Target, an isochorismatase-like domain-containing protein from Ostreococcus: MNRADKIDPASPRLHVWVCDIQEKFSSAVAGFDHVAHNTSTMLRAIDAMQSGWGTRVIMTEQVPEKLGPTVASVRDAARAVAGARRHRVSKTAFSMYDVGKAFVGRNSLDEAPVRHVVVGLEAHVCVVQTVLDLLANEPNGVVYVCVDAVSSIRLEDRAVALRRMERAGAILTCTESVVFEMMGDANHPQFRAVSKIVREGATNKPTDCAPLPSI

Starting design, a minibinder of 92 residues: SKYKLDQLWNDDKVNLKQLDEEDIIKIIKAAFGEGSESYEKAKKIFLEYREKGKTVAEFIEKIEKELGADAVDKLDQKMVHFVLEKEKKEKQ

In silico complex, binder last:
């Protein structure tokens, strides 16, 4: 276990894994609007930070011919991340790692660790399999799961999946913690811009469904 | 090549001369369809940028500018397909 499990603002290697936040899930997944809202807010905050982070956004769509595309708010936020390589690919495998391993690039143990931040759907299907694959196959990486940006059709399945991922070695966190750990200090030149996005996100949370429960 | 295509494609500092030209043209053909306007533009950009020693990142940026973000998505999808098919054949 890495004693320094905080995202380190001096470590400029971030991979954001955006799992299957697709239109046809919107009416079925518990707290879908919160998952989409918190994901897009985090991505907009990362963009506003304008740091030298080597950010990569890997976004998958499960059989989009049937489940539709990634929702516009998430897709647009991902596309806007300045300086990032941004990948949008379809898959039939449940794990994002099947297609997403092609985008990880070189990651030798003599380089700074990659911080893998995983969000999306469903926590107990595609997300958990992605997290387990990252833990098994990316030894020079630290895997984070944003609990406020993952869900399942049934909340009890989300709860089990989160415990499983944590036991396997993933770090449970939230989208706001990721943002502020990257920032590191309120004296950061972009502090006001980032804080504004985060506060507006908190003010504009979806009101037509209950917030996702804590773990 | 010492490195697999996906490792080179996803390292922003990699020079396009490090990529196998035939493999990249196959990927462009799969993404856009041989003979299409998008195919001809993407192929021209690749060959010109490769000759100039441009990086993969510079190539992807130019494709996005000229053909849009959806074109970049198509290239990524076909690159993944190419890599996975090659791995499948190597295991047989």

The site on the target combined an arginine-rich strand surface (Arg56 and Arg85 to Ser90) with a largely hydrophobic helical patch (Val99, Ala102 and Phe103), bordered by Lys101 and the loop residue Arg106. The binder met it mainly through its first and fifth helices. Every structure and binding outcome below came from computation, and none from experiment. Each mutant was built on and compared with the incumbent, the best design up to that point.

## Binder positions 10 and 76

The first mutant carried leucine in place of Asn10 and lysine in place of Asp76. Asn10, on the first helix, had hydrogen-bonded to the target's Arg56, Arg85 and Ala102 backbone and rested against Phe103. Asp76, on the fifth, had hydrogen-bonded to the target's His87 and also touched Phe103.

The pair was predicted to destabilize binding. The binder shifted: Leu10 only grazed the target's Arg56, while Lys76 kept His87 and reached the backbone of Gly83, Ala84 and Arg86. Leucine's side chain cannot hydrogen-bond, and lysine brought positive charge to a basic surface, so either could have been responsible.

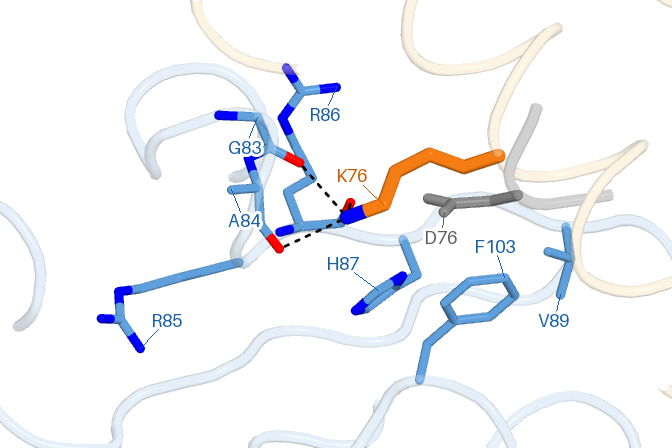
Lysine in place of Asp76 near the target's Arg86, His87 and Phe103, with the old side chain gray, the new one orange and target residues blue. Only one of the repeated predictions is pictured each time, with dashes for its possible hydrogen bonds; the discussion ignores those that don't recur across predictions.

## Binder position 77

Glutamate was put in place of Gln77, a fifth-helix residue that had lain against the target's Val89 and hydrogen-bonded to both the side chain and backbone of Ser90.

With this mutation, modelled binding weakened. Glu77 kept the side-chain bond but lost the other contacts, and new salt bridges from the binder's Asp70 and Asp73 to the target's Arg88 did not compensate. The site probably needed glutamine's amide, which can donate a hydrogen bond as a carboxylate cannot.

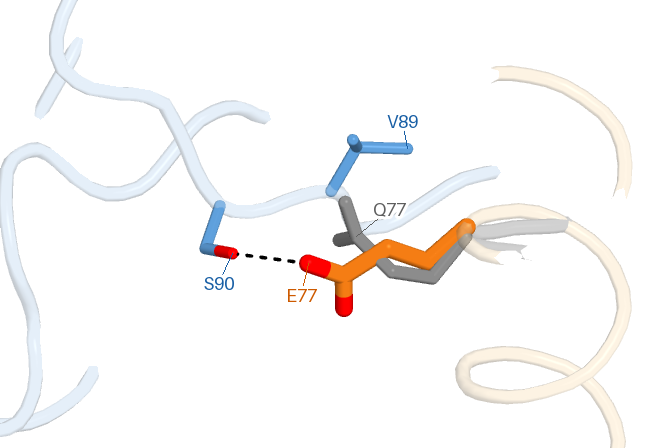
Glutamate in place of Gln77, with the target's Val89 and Ser90.

## Binder positions 10 and 84

This mutant had tyrosine in place of both Asn10, with its hydrogen-bond network, and Leu84, which had only brushed the target's Asp98 and Lys101 from the fifth helix.

Judged against the incumbent, it had greatly diminished predicted binding, and no reliable complex emerged. An aromatic ring may have been too large for the space around Asn10, although the effect of Tyr84 could not be separated.

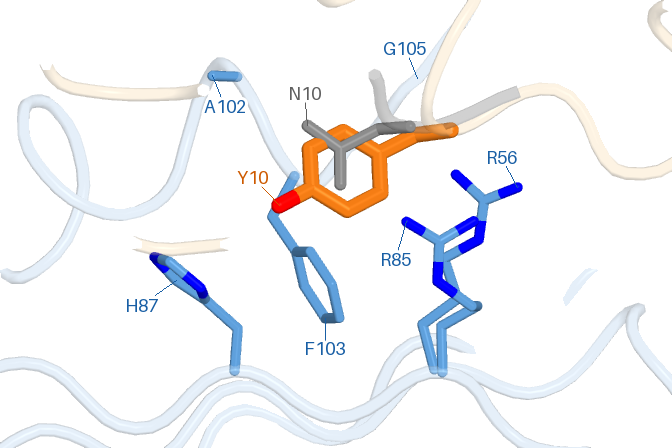
Tyrosine in place of Asn10, with the target's Arg56, Arg85 and Phe103.

## Binder positions 3 and 70

Phenylalanine was introduced in place of Tyr3, a loop residue lying against the target's Arg106, and lysine in place of Asp70, which had formed a salt bridge from the fifth helix to the target's Arg79.

The computed call was far worse, and the binder could not be placed with confidence. Turning an attraction to arginine into a repulsion seemed the likelier cause, but the missing tyrosine hydroxyl may also have mattered.

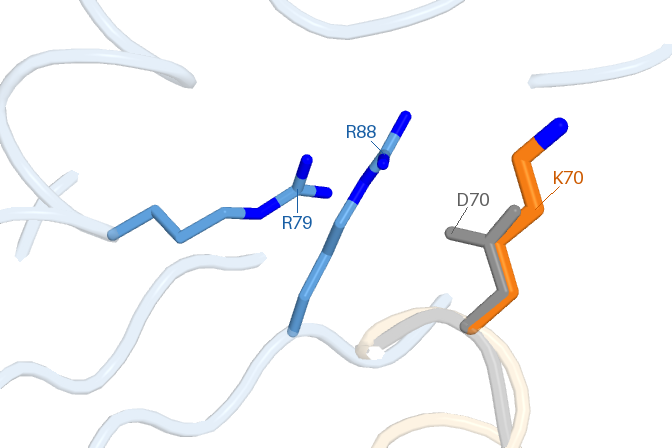
Lysine in place of Asp70, laid onto the earlier design's pose, with the target's Arg79 and Arg88.

## Binder positions 4 and 5

Arginine went in place of Lys4, in the N-terminal loop, and phenylalanine in place of Leu5, on the first helix. Neither original residue had touched the target consistently.

The mutant was predicted to be affinity-enhancing and became the incumbent. Arg4 just reached the target's Lys101, and Phe5 made no lasting contact, so the interface did not explain the gain.

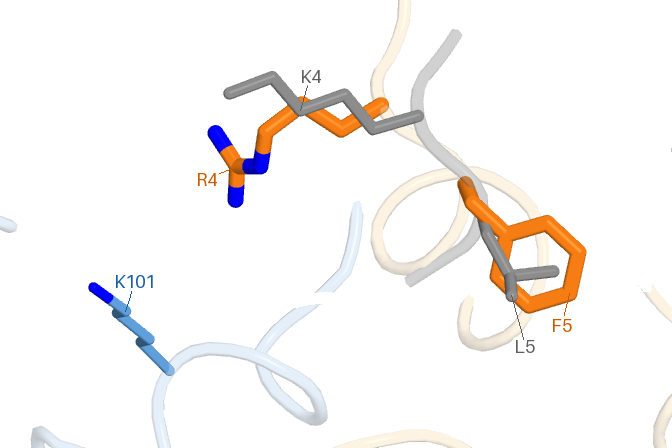
Arginine in place of Lys4 and phenylalanine in place of Leu5, with the target's Lys101.

## Binder position 73

Tryptophan was tried in place of Asp73, which had rested against the target's Arg88 from the fifth helix.

The mutation was computed to be strongly destabilizing for binding. Trp73 nevertheless touched more of the target, lying against Arg79, His87 and Arg88 and hydrogen-bonding to the Arg86 backbone. A small acid presumably suited these arginines better than a bulky ring, whatever extra surface the ring covered.

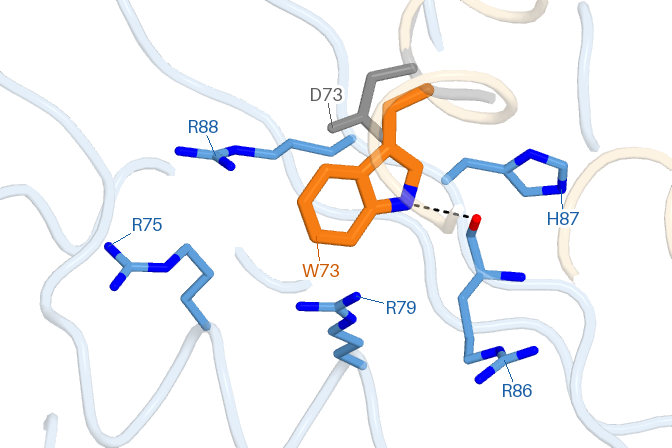
Tryptophan in place of Asp73, with the target's Arg79, Arg86, His87 and Arg88.

## Binder positions 6 and 76

The next mutant carried valine in place of Asp6, which had sat against the target's Ala102 from the first helix, and leucine in place of Asp76, the partner of the target's His87.

When both entered the incumbent, predicted binding fell sharply and no dependable pose remained. Two acids had been removed opposite a basic surface, and leucine could not reproduce the hydrogen bond to the target's His87. Either loss may have contributed.

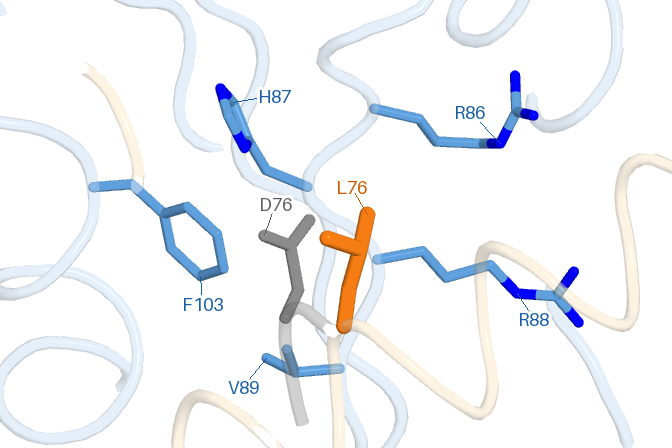
Leucine in place of Asp76, with the target's His87, Val89 and Phe103.

## Binder position 6

Leucine in place of Asp6, the neighbor of the target's Ala102, was introduced alone.

Relative to the incumbent, it conferred much poorer modelled binding, again without a credible pose. A hydrophobic replacement here was therefore damaging by itself. The modest contact with alanine did not explain this, though aspartate's charge may have complemented the basic site or steadied the start of its own helix.

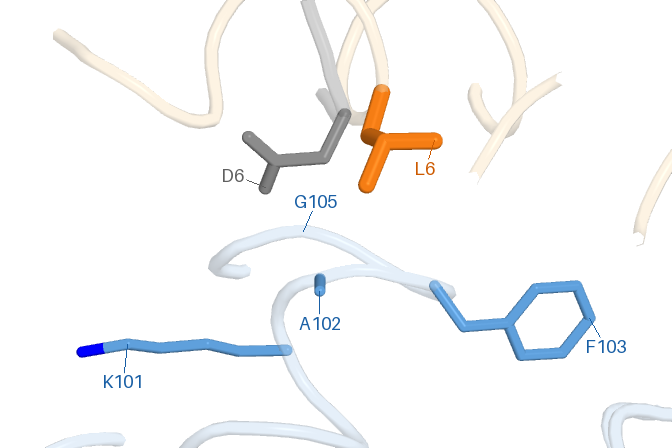
Leucine in place of Asp6, with the target's Lys101, Ala102 and Phe103.

## Binder positions 10, 11 and 64

This mutant combined tryptophan in place of Asn10, glutamate in place of Asp11 and glutamine in place of Glu64. Beside the hydrogen bonds of Asn10, the loop residue Asp11 had formed a salt bridge to the target's Arg106, and Glu64, on the fourth helix, one to Arg86.

The prediction was far worse, with the binder's position left unresolved. Crowding at position 10 was plausible, as with tyrosine, but neutralizing Glu64 or lengthening Asp11 could also have disturbed the charge pairing.

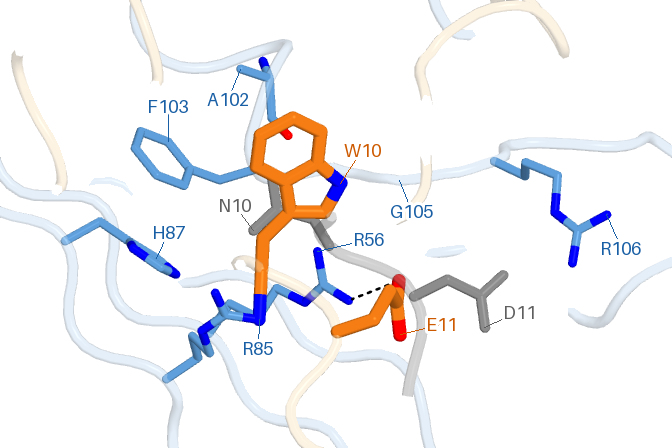
Tryptophan in place of Asn10 and glutamate in place of Asp11, with the target's Arg56, Phe103 and Arg106.

## Binder positions 6, 7 and 10

The first helix received isoleucine in place of Asp6, asparagine in place of Gln7 and aspartate in place of Asn10. Asp6 and Gln7 had touched the target's Ala102 and Gly105, respectively, while Asn10 had linked Arg56 and Arg85 to Ala102.

The combination was expected to lower affinity greatly. Ile6 and Asn7 scarcely reached their former partners. Asp10 gained a salt bridge to the target's Arg56 but lost Arg85, Ala102 and Phe103, and the binder's Asp11 lost its bridge to the target's Arg106. Losing the amide donor probably hurt, although a hydrophobic residue at position 6 might have been enough.

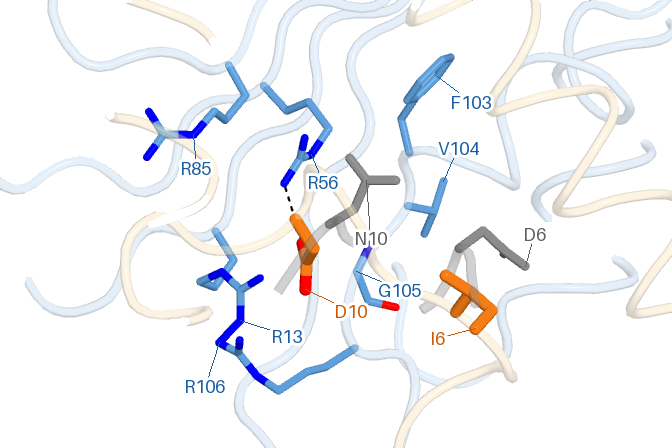
Aspartate in place of Asn10 and isoleucine in place of Asp6, with the target's Arg56, Arg85 and Phe103.

## Binder positions 14, 24 and 80

The mutations were asparagine in place of Val14, valine in place of Ile24 and alanine in place of Val80. Val14, in a loop, had grazed the target's Arg106, and Ile24, on the second helix, had made no regular contact. Val80, on the fifth, had lain against the target's Val99 and Phe103.

Together they were predicted to stabilize binding, and all were carried forward. Asn14 and Val24 stayed clear of the target, while Ala80 kept both hydrophobic partners. The binder's Val83 and Leu84 now settled against the target's Ala102 and Asp98, although Asn10 lost its bond to the target's Arg85. The smaller alanine may have let the helix sit closer, but it was not tested alone.

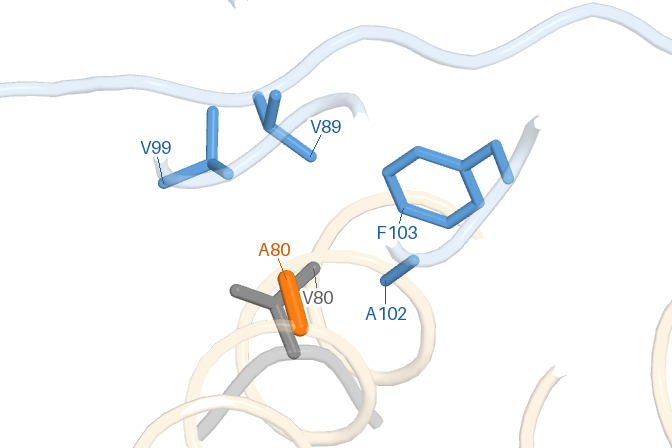
Alanine in place of Val80, with the target's Val99, Ala102 and Phe103.

## Binder positions 73 and 83

Phenylalanine was put in place of Asp73, next to the target's Arg88, and alanine in place of Val83, which had rested on the target's Ala102.

With these mutations in the incumbent, computed binding was greatly weakened. Phe73 spread over the target's Arg86, His87 and Arg88, but Ala83 lost contact. The binder's Gln77 and Ala80 also lost the target's Ser90 backbone and Val99, respectively. As with tryptophan, a ring at position 73 seemed unsuitable, and the shorter side chain at 83 may have added to the cost.

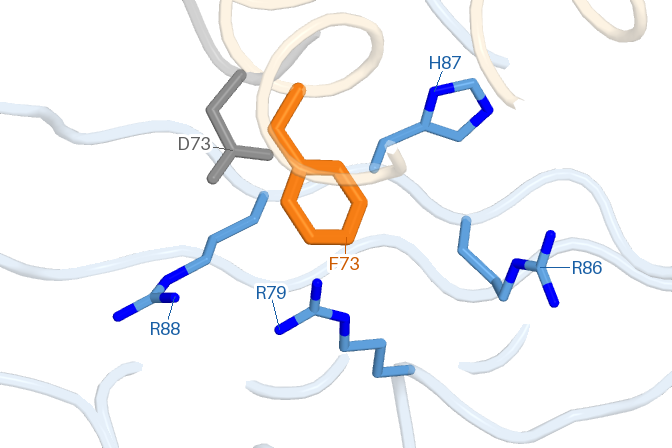
Phenylalanine in place of Asp73, with the target's Arg86, His87 and Arg88.

## Binder positions 80 and 84

This mutant had glutamine in place of Ala80, which had touched the target's Val99 and Phe103, and isoleucine in place of Leu84, which had touched its Asp98.

Against the incumbent, the pair gave much diminished predicted binding. Gln80 hydrogen-bonded to the target's Val99 backbone but left Phe103, and Ile84 made no persistent contact. The binder's Gln77 lost its bonds to the target's Ser90. A long polar side chain at position 80 may have pried the helix away, though isoleucine's share was unknown.

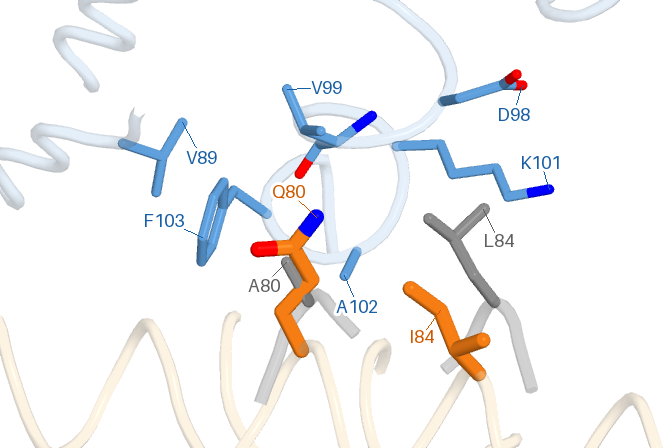
Glutamine in place of Ala80 and isoleucine in place of Leu84, with the target's Asp98, Val99 and Phe103.

## Binder position 79

Isoleucine was introduced in place of Met79, a fifth-helix residue that had lain across the target's Ala102 and Phe103.

The computed call was better, and this mutant became the incumbent. Ile79 kept only the target's Phe103, while the binder's Asn10 gained contact with the target's Gly105. A shorter, less flexible hydrophobic side chain may have fitted the aromatic ring more snugly.

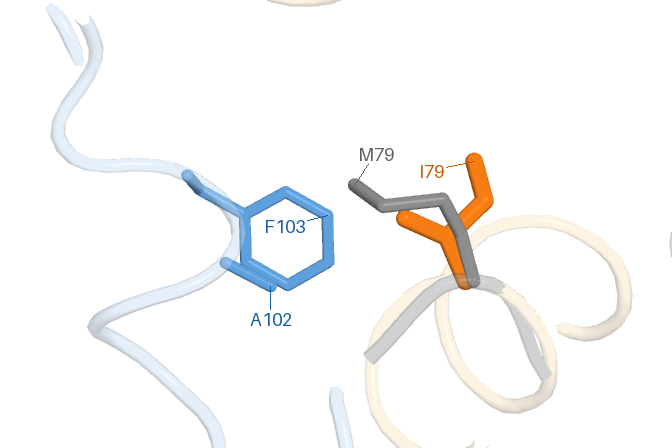
Isoleucine in place of Met79, with the target's Ala102 and Phe103.

## Binder positions 4, 18 and 49

Lysine was restored in place of Arg4, with glutamate in place of Gln18, in a loop, and histidine in place of Tyr49, on the third helix. None of the outgoing residues had a stable contact with the target in the incumbent.

The mutant was modelled as affinity-lowering. The new residues also stayed off the target, and the binder's Asp12 gained a salt bridge to the target's Arg56, so the contacts offered no explanation. The result was consistent with a preference for Arg4 but did not establish one.

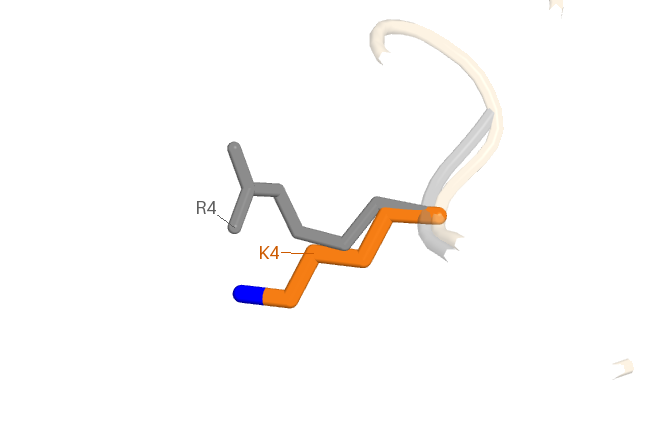
Lysine in place of Arg4, with no target residue close enough to be drawn.

## The resulting design

The best design overall was the Ile79 mutant: SKYRFDQLWNDDKNNLKQLDEEDVIKIIKAAFGEGSESYEKAKKIFLEYREKGKTVAEFIEKIEKELGADAVDKLDQKIAHFVLEKEKKEKQ

It differed from the start at Arg4, Phe5, Asn14, Val24, Ile79 and Ala80, and was predicted to bind far better, with a confidently modelled interface.

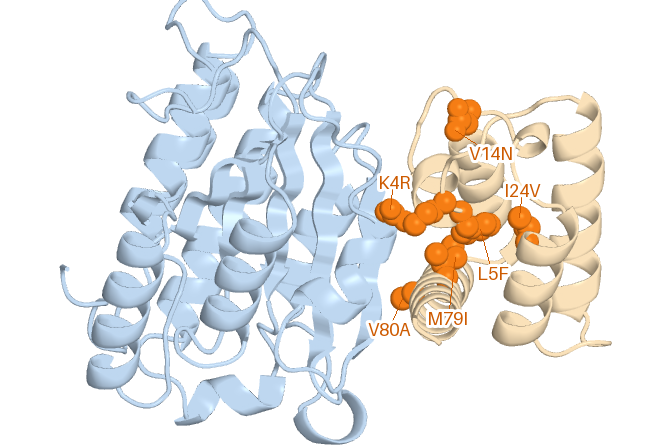
The final complex, with the target pale blue, the binder pale orange and the side chains that differ from the start as orange spheres.

The predictions favored compact hydrophobic side chains against the target's Val99, Ala102 and Phe103, supplied by the binder's Ile79, Ala80 and Val83, of which only Ile79 was tested alone. Around that patch they favored amides able to donate hydrogen bonds: Asn10 toward the target's Arg56 and Ala102 backbone, and Gln77 toward its Ser90. They also favored keeping aspartate at binder positions 6, 73 and 76, facing the target's Ala102, Arg88 and His87. The binder's Asp12, Glu64 and Glu87 completed the modelled interface with salt bridges to the target's Arg85, Arg86 and Lys101.

The clearest changes to avoid were a hydrophobic residue at binder position 6, an aromatic ring at 73 and an acid at 77. Replacing Asn10 or Asp76, reversing the charge at 70 and putting a long polar residue at 80 were also disfavored, though only in combination with other mutations.